The site on this target poses a mixed chemical problem. Greasy helix residues lie near one edge, a proline-rich loop near another, and between them run strands carrying both acidic and basic side chains. A binder has to bury hydrophobic surface on the first two while matching charges on the third. The target is a copper chaperone PCu(A)C domain from Pseudonocardia, and the binder is a 68-residue, three-helix minibinder. Structures and binding outcomes here are all computed from predicted interfaces; none has been measured.

Target sequence: MTGSLTGCGAGQLAQTSEQQSAVSGASGDVGPGIALRDVKFPYPADPTGRYPVRSAVAVLAVIINHGSHADELVAVTSPYADPAQMVGTTQIPPDRNLVCGPDPAQPASPLIVGSVRVVLVTNTVLRAGLDTPVTFRFRQAGEVTLLVPMAA

Starting binder sequence: DSIYRSYLRDLEATLDIVKHAKSKKKKLELLSMFEEAVVKEYKKSRDKDILAIVKYVRKIKREIRKAQ

Computed backbone of the complex, before any changes:
């Protein structure tokens, strides 16, 4: 495995254990200071690869504030679901990360300020292999819509 | 390994913050905070993949120390 002299990011480390094509979820930026990374839904429990209508779907994401001002996640929406219910930490200080998802305890990086459980209730069937538009809105940074895949 | 993937995700996020930090001192402080957490995990798990993350962070810190 090539060392860090190549200047590559975490992608080189991922190839050490198993091949992945970088981050498996969607990525995007909101304004000059907010980054969204690895945005995805868990793979559905349904063996046919579907979330039925009116099912709860967790949103997994890493939200990075590399700007100079605190911000807040204020809404997560999709035309294919009710507006998300959000429980947990939604404020993101400068130089800190917020983690969305059902895996909030792992790992306890000192740069993670907390976690938030973000849950959409579907109004249609969501299918593995198809992306779902999801809009993330922040108090200061504005909003972005990402095409969110299901985790592999 | 889900623990390895979690630390890798957190490393990527940390590097994003470090890239935008205003000073060498701040970059090194942030990386040291992350390194400390990963070293603690390595001492617990003895996972070679976790050790690779530690080594990578240390190498980045050396490169930053040498930069203008």
């Amino acid at each position: 495995m090539t060392g860090s002299l190549t200047g590559c990011g975490a992608g080189q480390l991922a190839q050490t254990s198993e091949q992945q094509s970088a981050v498996s979820g969607a990525s995007g930026d909101v304004g000059p200071g907010i980054a969204l990374r690895d945005v995805k839904f868990p793979y559905p429990a349904d063996p046919t690869g579907r979330y039925p209508v009116r099912s709860a779907v967790a949103v997994l994401a890493v939200i990075i504030n590399h700007g100079s001002h605190a911000d807040e996640l204020v809404a997560v929406t999709s035309p294919y679901a009710d507006p998300a219910q959000m429980v947990g930490t939604t404020q993101i200080p400068p130089d800190r990360n917020l983690v969305c998802g059902p895996d909030p305890a792992q790992p306890a990086s000192p740069l993670i300020v907390g976690s938030v459980r973000v849950v959409l209730v579907t109004n249609t069937v969501l299918r593995a292999g198809l992306d779902t538009p999801v809009t993330f809105r922040f108090r200061q940074a504005g909003e972005v819509t990402l095409l969110v895949p299901m985790a592999a | 390994d889900s623990i390895y993937r979690s630390y890798l995700r957190d490393l990527e996020a940390t590097l994003d913050i470090v890239k935008h930090a205003k000073s060498k001192k701040k970059k090194l402080e942030l990386l040291s905070m992350f390194e400390e957490a990963v070293v603690k995990e390595y001492k617990k798990s003895r996972d070679k993949d976790i050790l690779a993350i530690v080594k990578y962070v240390r190498k980045i810190k050396r490169e930053i120390r040498k930069a203008q």

In the starting model, helix 1 of the binder does most of the work. Its Y7 packs against target P107, its L8 against target L13 and A14, and its A13 and I17 against target I64, while its D16 forms a salt bridge with target R37. From helix 2, binder K26 pairs with target D95 and binder M33 covers target P110 and L111. From helix 3, binder Y56 reaches target G9 and L13. This design is the first baseline.

The first variant carries S6F, in helix 1. Carrying S6F, the binder is predicted to bind far better than the baseline. The original serine only grazes target D103, whereas the phenylalanine packs against target Q106, P107, S109 and I112. A large aromatic side chain probably suits this proline-containing loop better than a small polar one. Binder R9 also gains a salt bridge with target D38. S6F is carried forward.

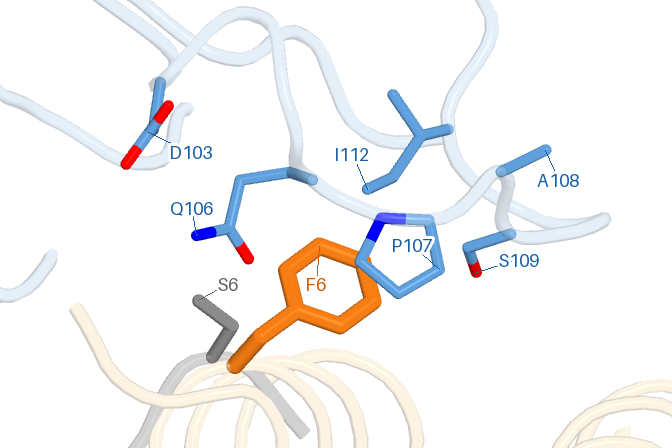
Close-up of S6F, with the old side chain in gray, the new one in orange and target residues including Q106, P107, S109 and I112 in blue. Throughout, dashed lines are the polar contacts of just the one model drawn; only those that persist from model to model count as bonds in the text.

Next comes Y56F, in helix 3. The Y56F variant is predicted to be no different from the baseline in binding. The tyrosine side chain hydrogen-bonds to the backbone of target G9 and packs on target G9 and L13; phenylalanine gives up that bond but keeps both packing contacts and adds target A10. The retained hydrophobic contact may offset the lost polar one. The baseline is unchanged.

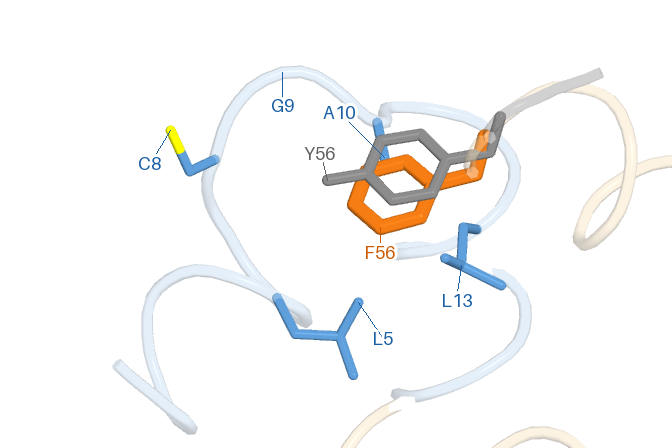
Close-up of Y56F beside target residues G9, A10 and L13.

D16E lengthens an acidic side chain in the middle of helix 1. The D16E mutation seems to help, by prediction. Both aspartate and glutamate form a salt bridge with target R37 and pack on target I64, and the glutamate also sits near the like-charged target D29. The contact list does not account for the gain; the longer side chain may simply suit R37 better. D16E joins S6F in the baseline.

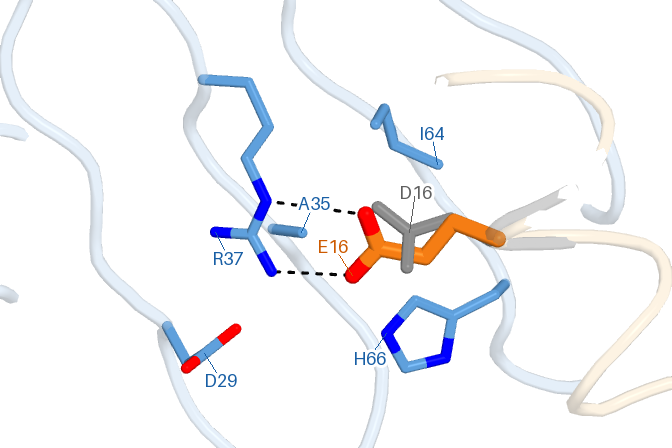
Close-up of D16E, showing target residues D29, R37 and I64.

The next variant combines K19E, in helix 1, with Y56F, in helix 3. Carrying K19E+Y56F, the binder is predicted to bind like the baseline. Neither lysine nor glutamate at position 19 has a steady target contact, so reversing the charge there probably matters little. At position 56, packing on target L13 persists while that on target G9 goes. The pair is not kept.

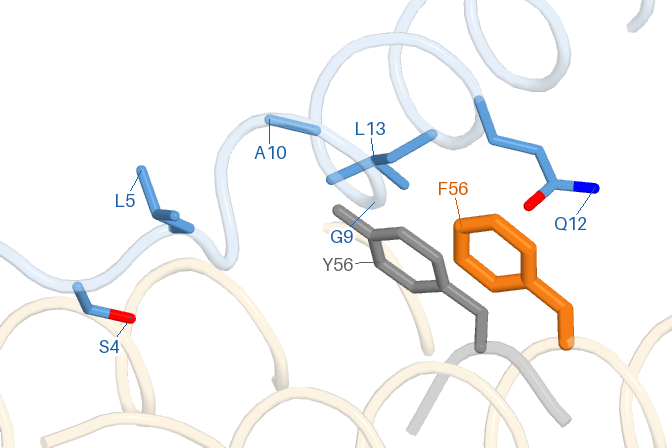
Close-up of Y56F from the K19E+Y56F variant, near target residues G9, A10 and L13.

E12F replaces an acidic residue of helix 1 with an aromatic one. The E12F variant is predicted to be no different in binding from the baseline. The glutamate has no steady contact with the target, and the phenylalanine packs on target L5. That is a sensible hydrophobic pairing, yet one added contact seems too little to shift the prediction. E12 stays.

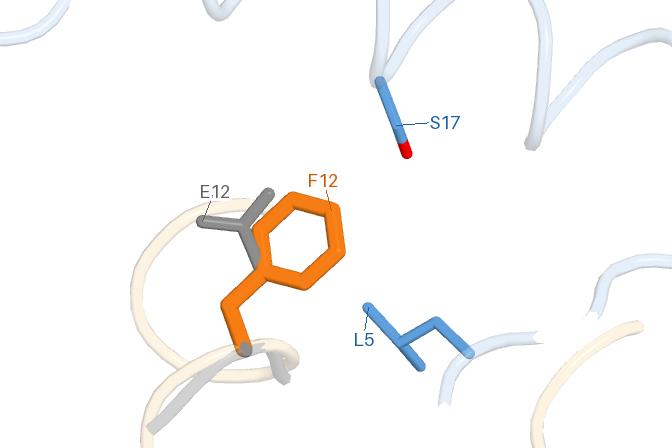
Close-up of E12F, with target residues L5 and S17.

Y4L and Y7W are made together near the start of helix 1. The Y4L+Y7W change seems to help, according to the model. Y4 barely meets target S17, and L4 has no steady contact at all. Y7 packs on target P107; W7 keeps that and adds target S109, perhaps because its aromatic surface is larger. The binder also shifts on the target, and the two mutations are never separated, so neither can be credited alone. Both enter the baseline.

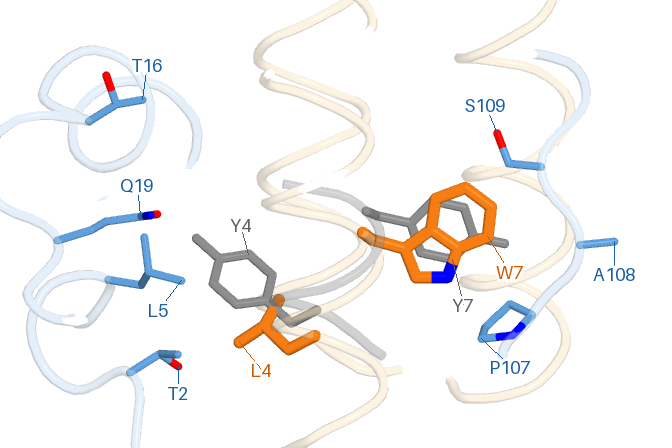
Close-up of Y4L+Y7W, with target residues P107, A108 and S109 among those drawn.

L8M and A13R, both in helix 1, form the next variant. Carrying L8M+A13R, the binder is predicted to bind far worse than the baseline. L8 packs on target L5, a contact that M8 loses. A13 packs on target I64; R13 keeps this and adds target V62 and N97, but binder R9 loses its own packing on V62 and the pose shifts. The large, charged arginine may crowd its neighbors, though the variant cannot say which mutation does the damage. Neither is retained.

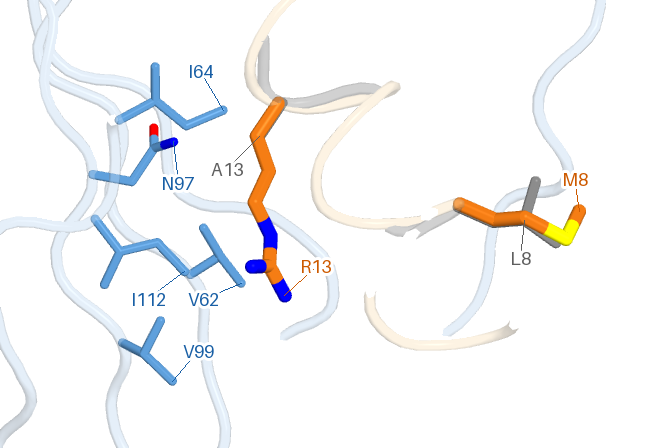
Close-up of L8M+A13R, with the old binder laid onto the new pose and target residues V62, I64 and N97 among those drawn.

R9Q removes a positive charge from helix 1. The R9Q variant is predicted to be no different from the baseline in binding. The arginine forms a salt bridge with target D38 and packs on target V62. The glutamine replaces the salt bridge with a hydrogen bond to D38 and still packs on V62, so a polar partner for D38 may be sufficient. R9 remains.

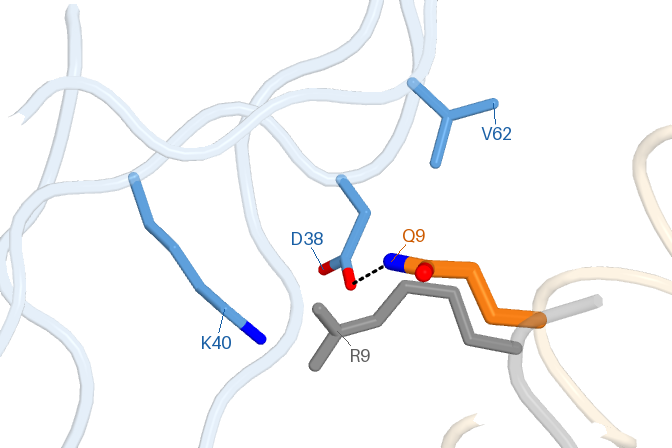
Close-up of R9Q, with target residues D38 and V62.

Y56F is now tried again, this time in the baseline carrying L4 and W7. The Y56F change seems to do nothing to predicted binding. In this context the tyrosine packs only on target L13, and the phenylalanine has no steady contact. Losing so small a contact probably costs little. The baseline holds.

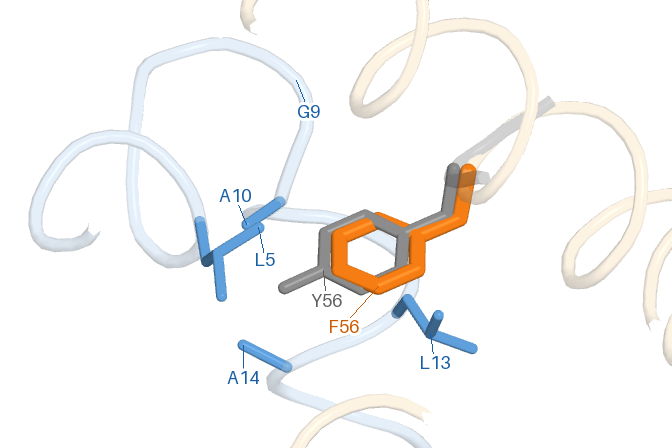
Close-up of Y56F near target residues A10, L13 and A14.

A13Y puts a bulky aromatic residue at a small position in helix 1. Carrying A13Y, the binder is predicted to bind like the baseline. The alanine touches target I64; the tyrosine packs on target R37, D38, V62 and I64 and hydrogen-bonds to D38. In exchange, the pose shifts and binder R9 loses its packing on V62. The new contacts may therefore partly replace existing ones instead of adding to them. A13 is kept.

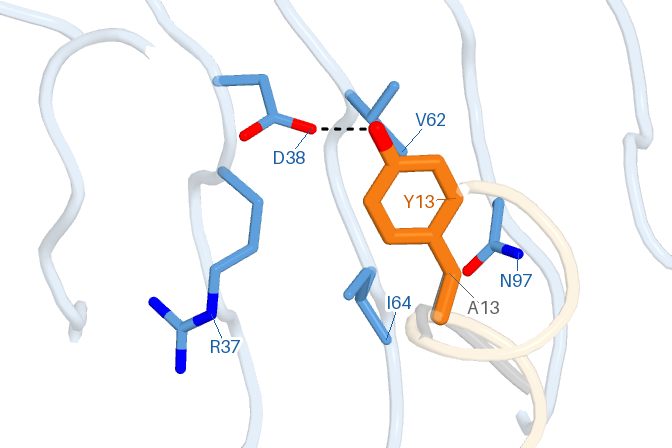
Close-up of A13Y, with target residues R37, D38, V62 and I64.

F34Y adds a hydroxyl group to an aromatic residue of helix 2. The F34Y variant is predicted to be no different in binding from the baseline. Phenylalanine and tyrosine alike make only marginal contact with target P110. Elsewhere, binder E12 gains a hydrogen bond to target S17, without visible benefit. F34 stays in place.

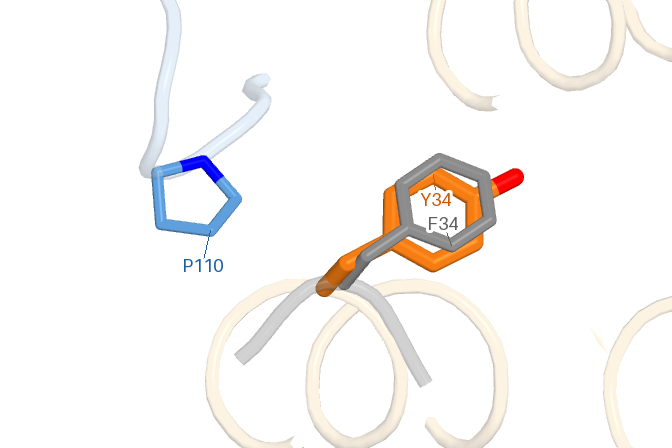
Close-up of F34Y beside target residue P110.

E16L swaps the acidic residue facing target R37 for a hydrophobic one. The E16L change seems to hurt predicted binding badly. E16 forms a salt bridge with R37 and packs on target I64, despite lying near target D29. L16 loses both contacts and packs instead on target D38 and V62, in a different pose. Leaving R37 without its charged partner is a likely reason. E16 is retained.

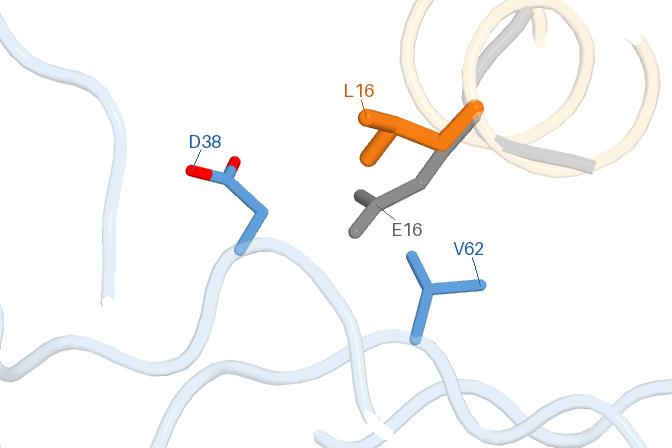
Close-up of E16L, with the old binder laid onto the new pose and target residues D38 and V62.

A52W places a large aromatic side chain on helix 3. Carrying A52W, the binder is predicted to bind like the baseline. Neither the alanine nor the tryptophan has a steady target contact, so size alone seems to bring nothing here. A52 is kept.

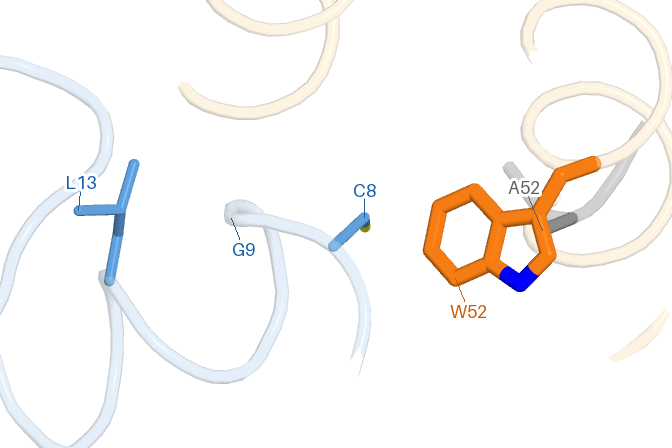
Close-up of A52W, with target residues C8, G9 and L13.

Y56H returns to helix 3 with a smaller, more polar ring. The Y56H variant is, by prediction, no different from the baseline in binding. Tyrosine and histidine both pack on target L13, which fits the unchanged outcome. Y56 remains.

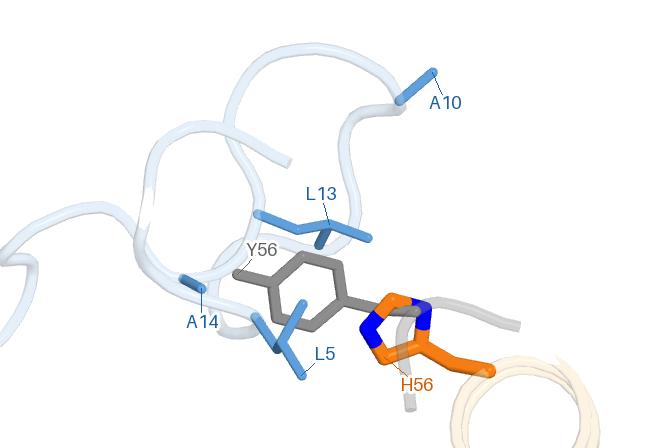
Close-up of Y56H, with target residues A10 and L13 among those drawn.

A13P, in helix 1, is paired with D49I, in helix 3. The A13P+D49I change seems to hurt in the model. P13 keeps the alanine's contact with target I64 and adds V62, while position 49 has no steady contact before or after. The pose shifts: binder F6 gives up target Q106 and P107 for A108, and binder D10 and F34 now pack on target S109. Proline fits poorly within a helix, which may contribute, but the pair leaves the cause unresolved. The baseline stands.

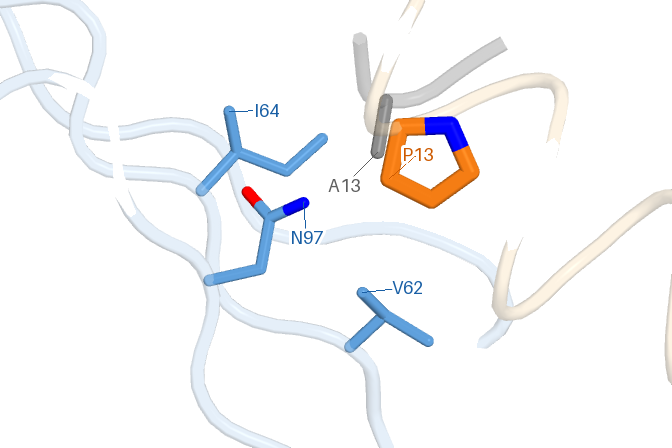
Close-up of A13P from the A13P+D49I variant, with target residues V62, I64 and N97.

Y56E puts a negative charge at the same helix 3 position. Carrying Y56E, the binder is predicted to bind like the baseline. The tyrosine's packing on target L13 disappears, and the glutamate finds no steady contact. This contact seems dispensable in the model. The mutation is not adopted.

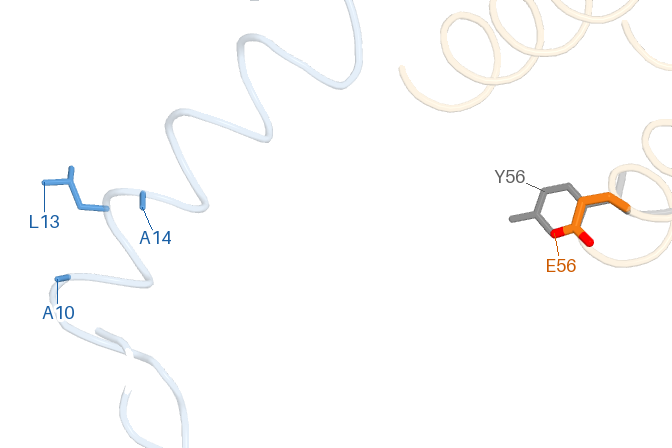
Close-up of Y56E near target residues A10, L13 and A14.

A52G and Y56F are combined in helix 3. The A52G+Y56F variant is predicted to be no different from the baseline in binding. Position 52 has no steady target contact with either residue. At position 56, packing moves from target L13 to target A10 as the pose shifts, exchanging one small hydrophobic contact for another. The baseline is unchanged.

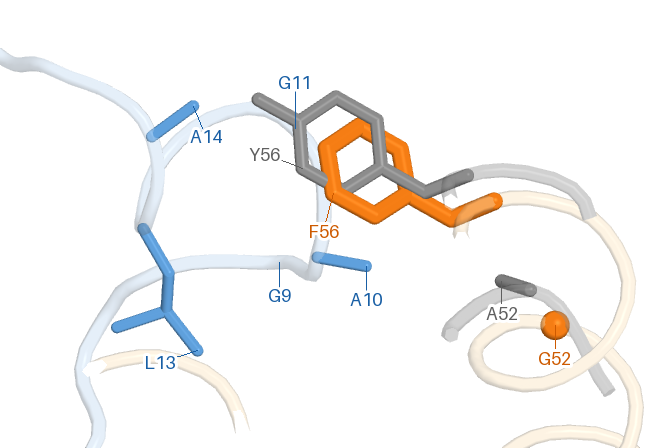
Close-up of A52G+Y56F, with target residues G9, A10 and L13 among those drawn.

D10F replaces an acidic residue of helix 1 with an aromatic one. The D10F change seems to hurt predicted binding. D10 hydrogen-bonds to target S109. F10 instead packs on target S109, L111 and I112, but the pose shifts, binder I3 loses target P107, and binder F6 and W7 lose S109. The bulky ring may displace neighbors that already cover this loop. D10 is kept.

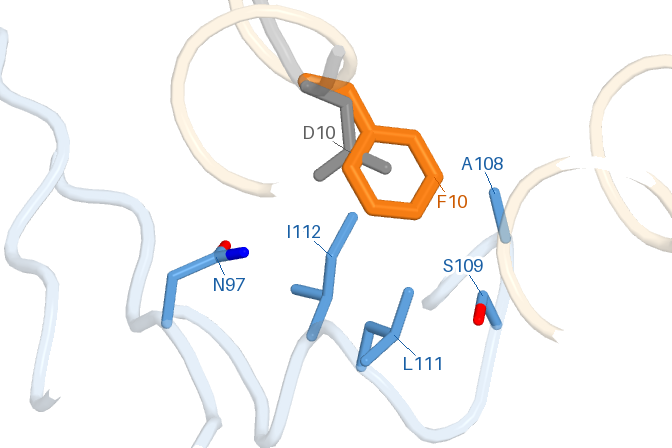
Close-up of D10F, with target residues S109, L111 and I112 among those drawn.

The best design overall therefore carries Y4L+S6F+Y7W+D16E, and is predicted to bind far better than the starting binder.

Final binder sequence: DSILRFWLRDLEATLEIVKHAKSKKKKLELLSMFEEAVVKEYKKSRDKDILAIVKYVRKIKREIRKAQ

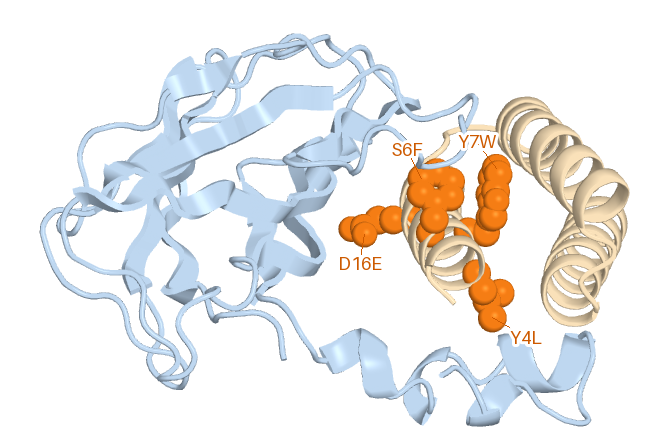
The whole final complex, with the target in pale blue, the binder in pale orange and the side chains that differ from the start shown as orange spheres.

The predictions favor a binder whose helix 1 carries the interface. Position 6 wants a large aromatic side chain against the loop around target P107 and S109. Tryptophan at position 7 appears to suit the same loop, though it was tested only alongside Y4L. Position 10 is better left as aspartate, bonded to S109, than filled with phenylalanine. Position 16 needs an acid for target R37: glutamate is favored over aspartate, and leucine is strongly disfavored. Position 9 needs a polar partner for target D38, and arginine and glutamine serve equally well.

Position 13 can stay small. Tyrosine is tolerated there without benefit, while arginine and proline appear only in weaker variants that also carry a second mutation. The same doubt covers methionine at position 8, where leucine is the safer choice. Positions 12, 19, 34, 52 and 56 accept the changes tried with little predicted effect, so they offer room for other design needs. Binder I17, K26 and M33 also contact the target, but were never varied, so their importance remains open. The main things to avoid are removing the acid that faces R37 and adding bulk that disturbs contacts already in place.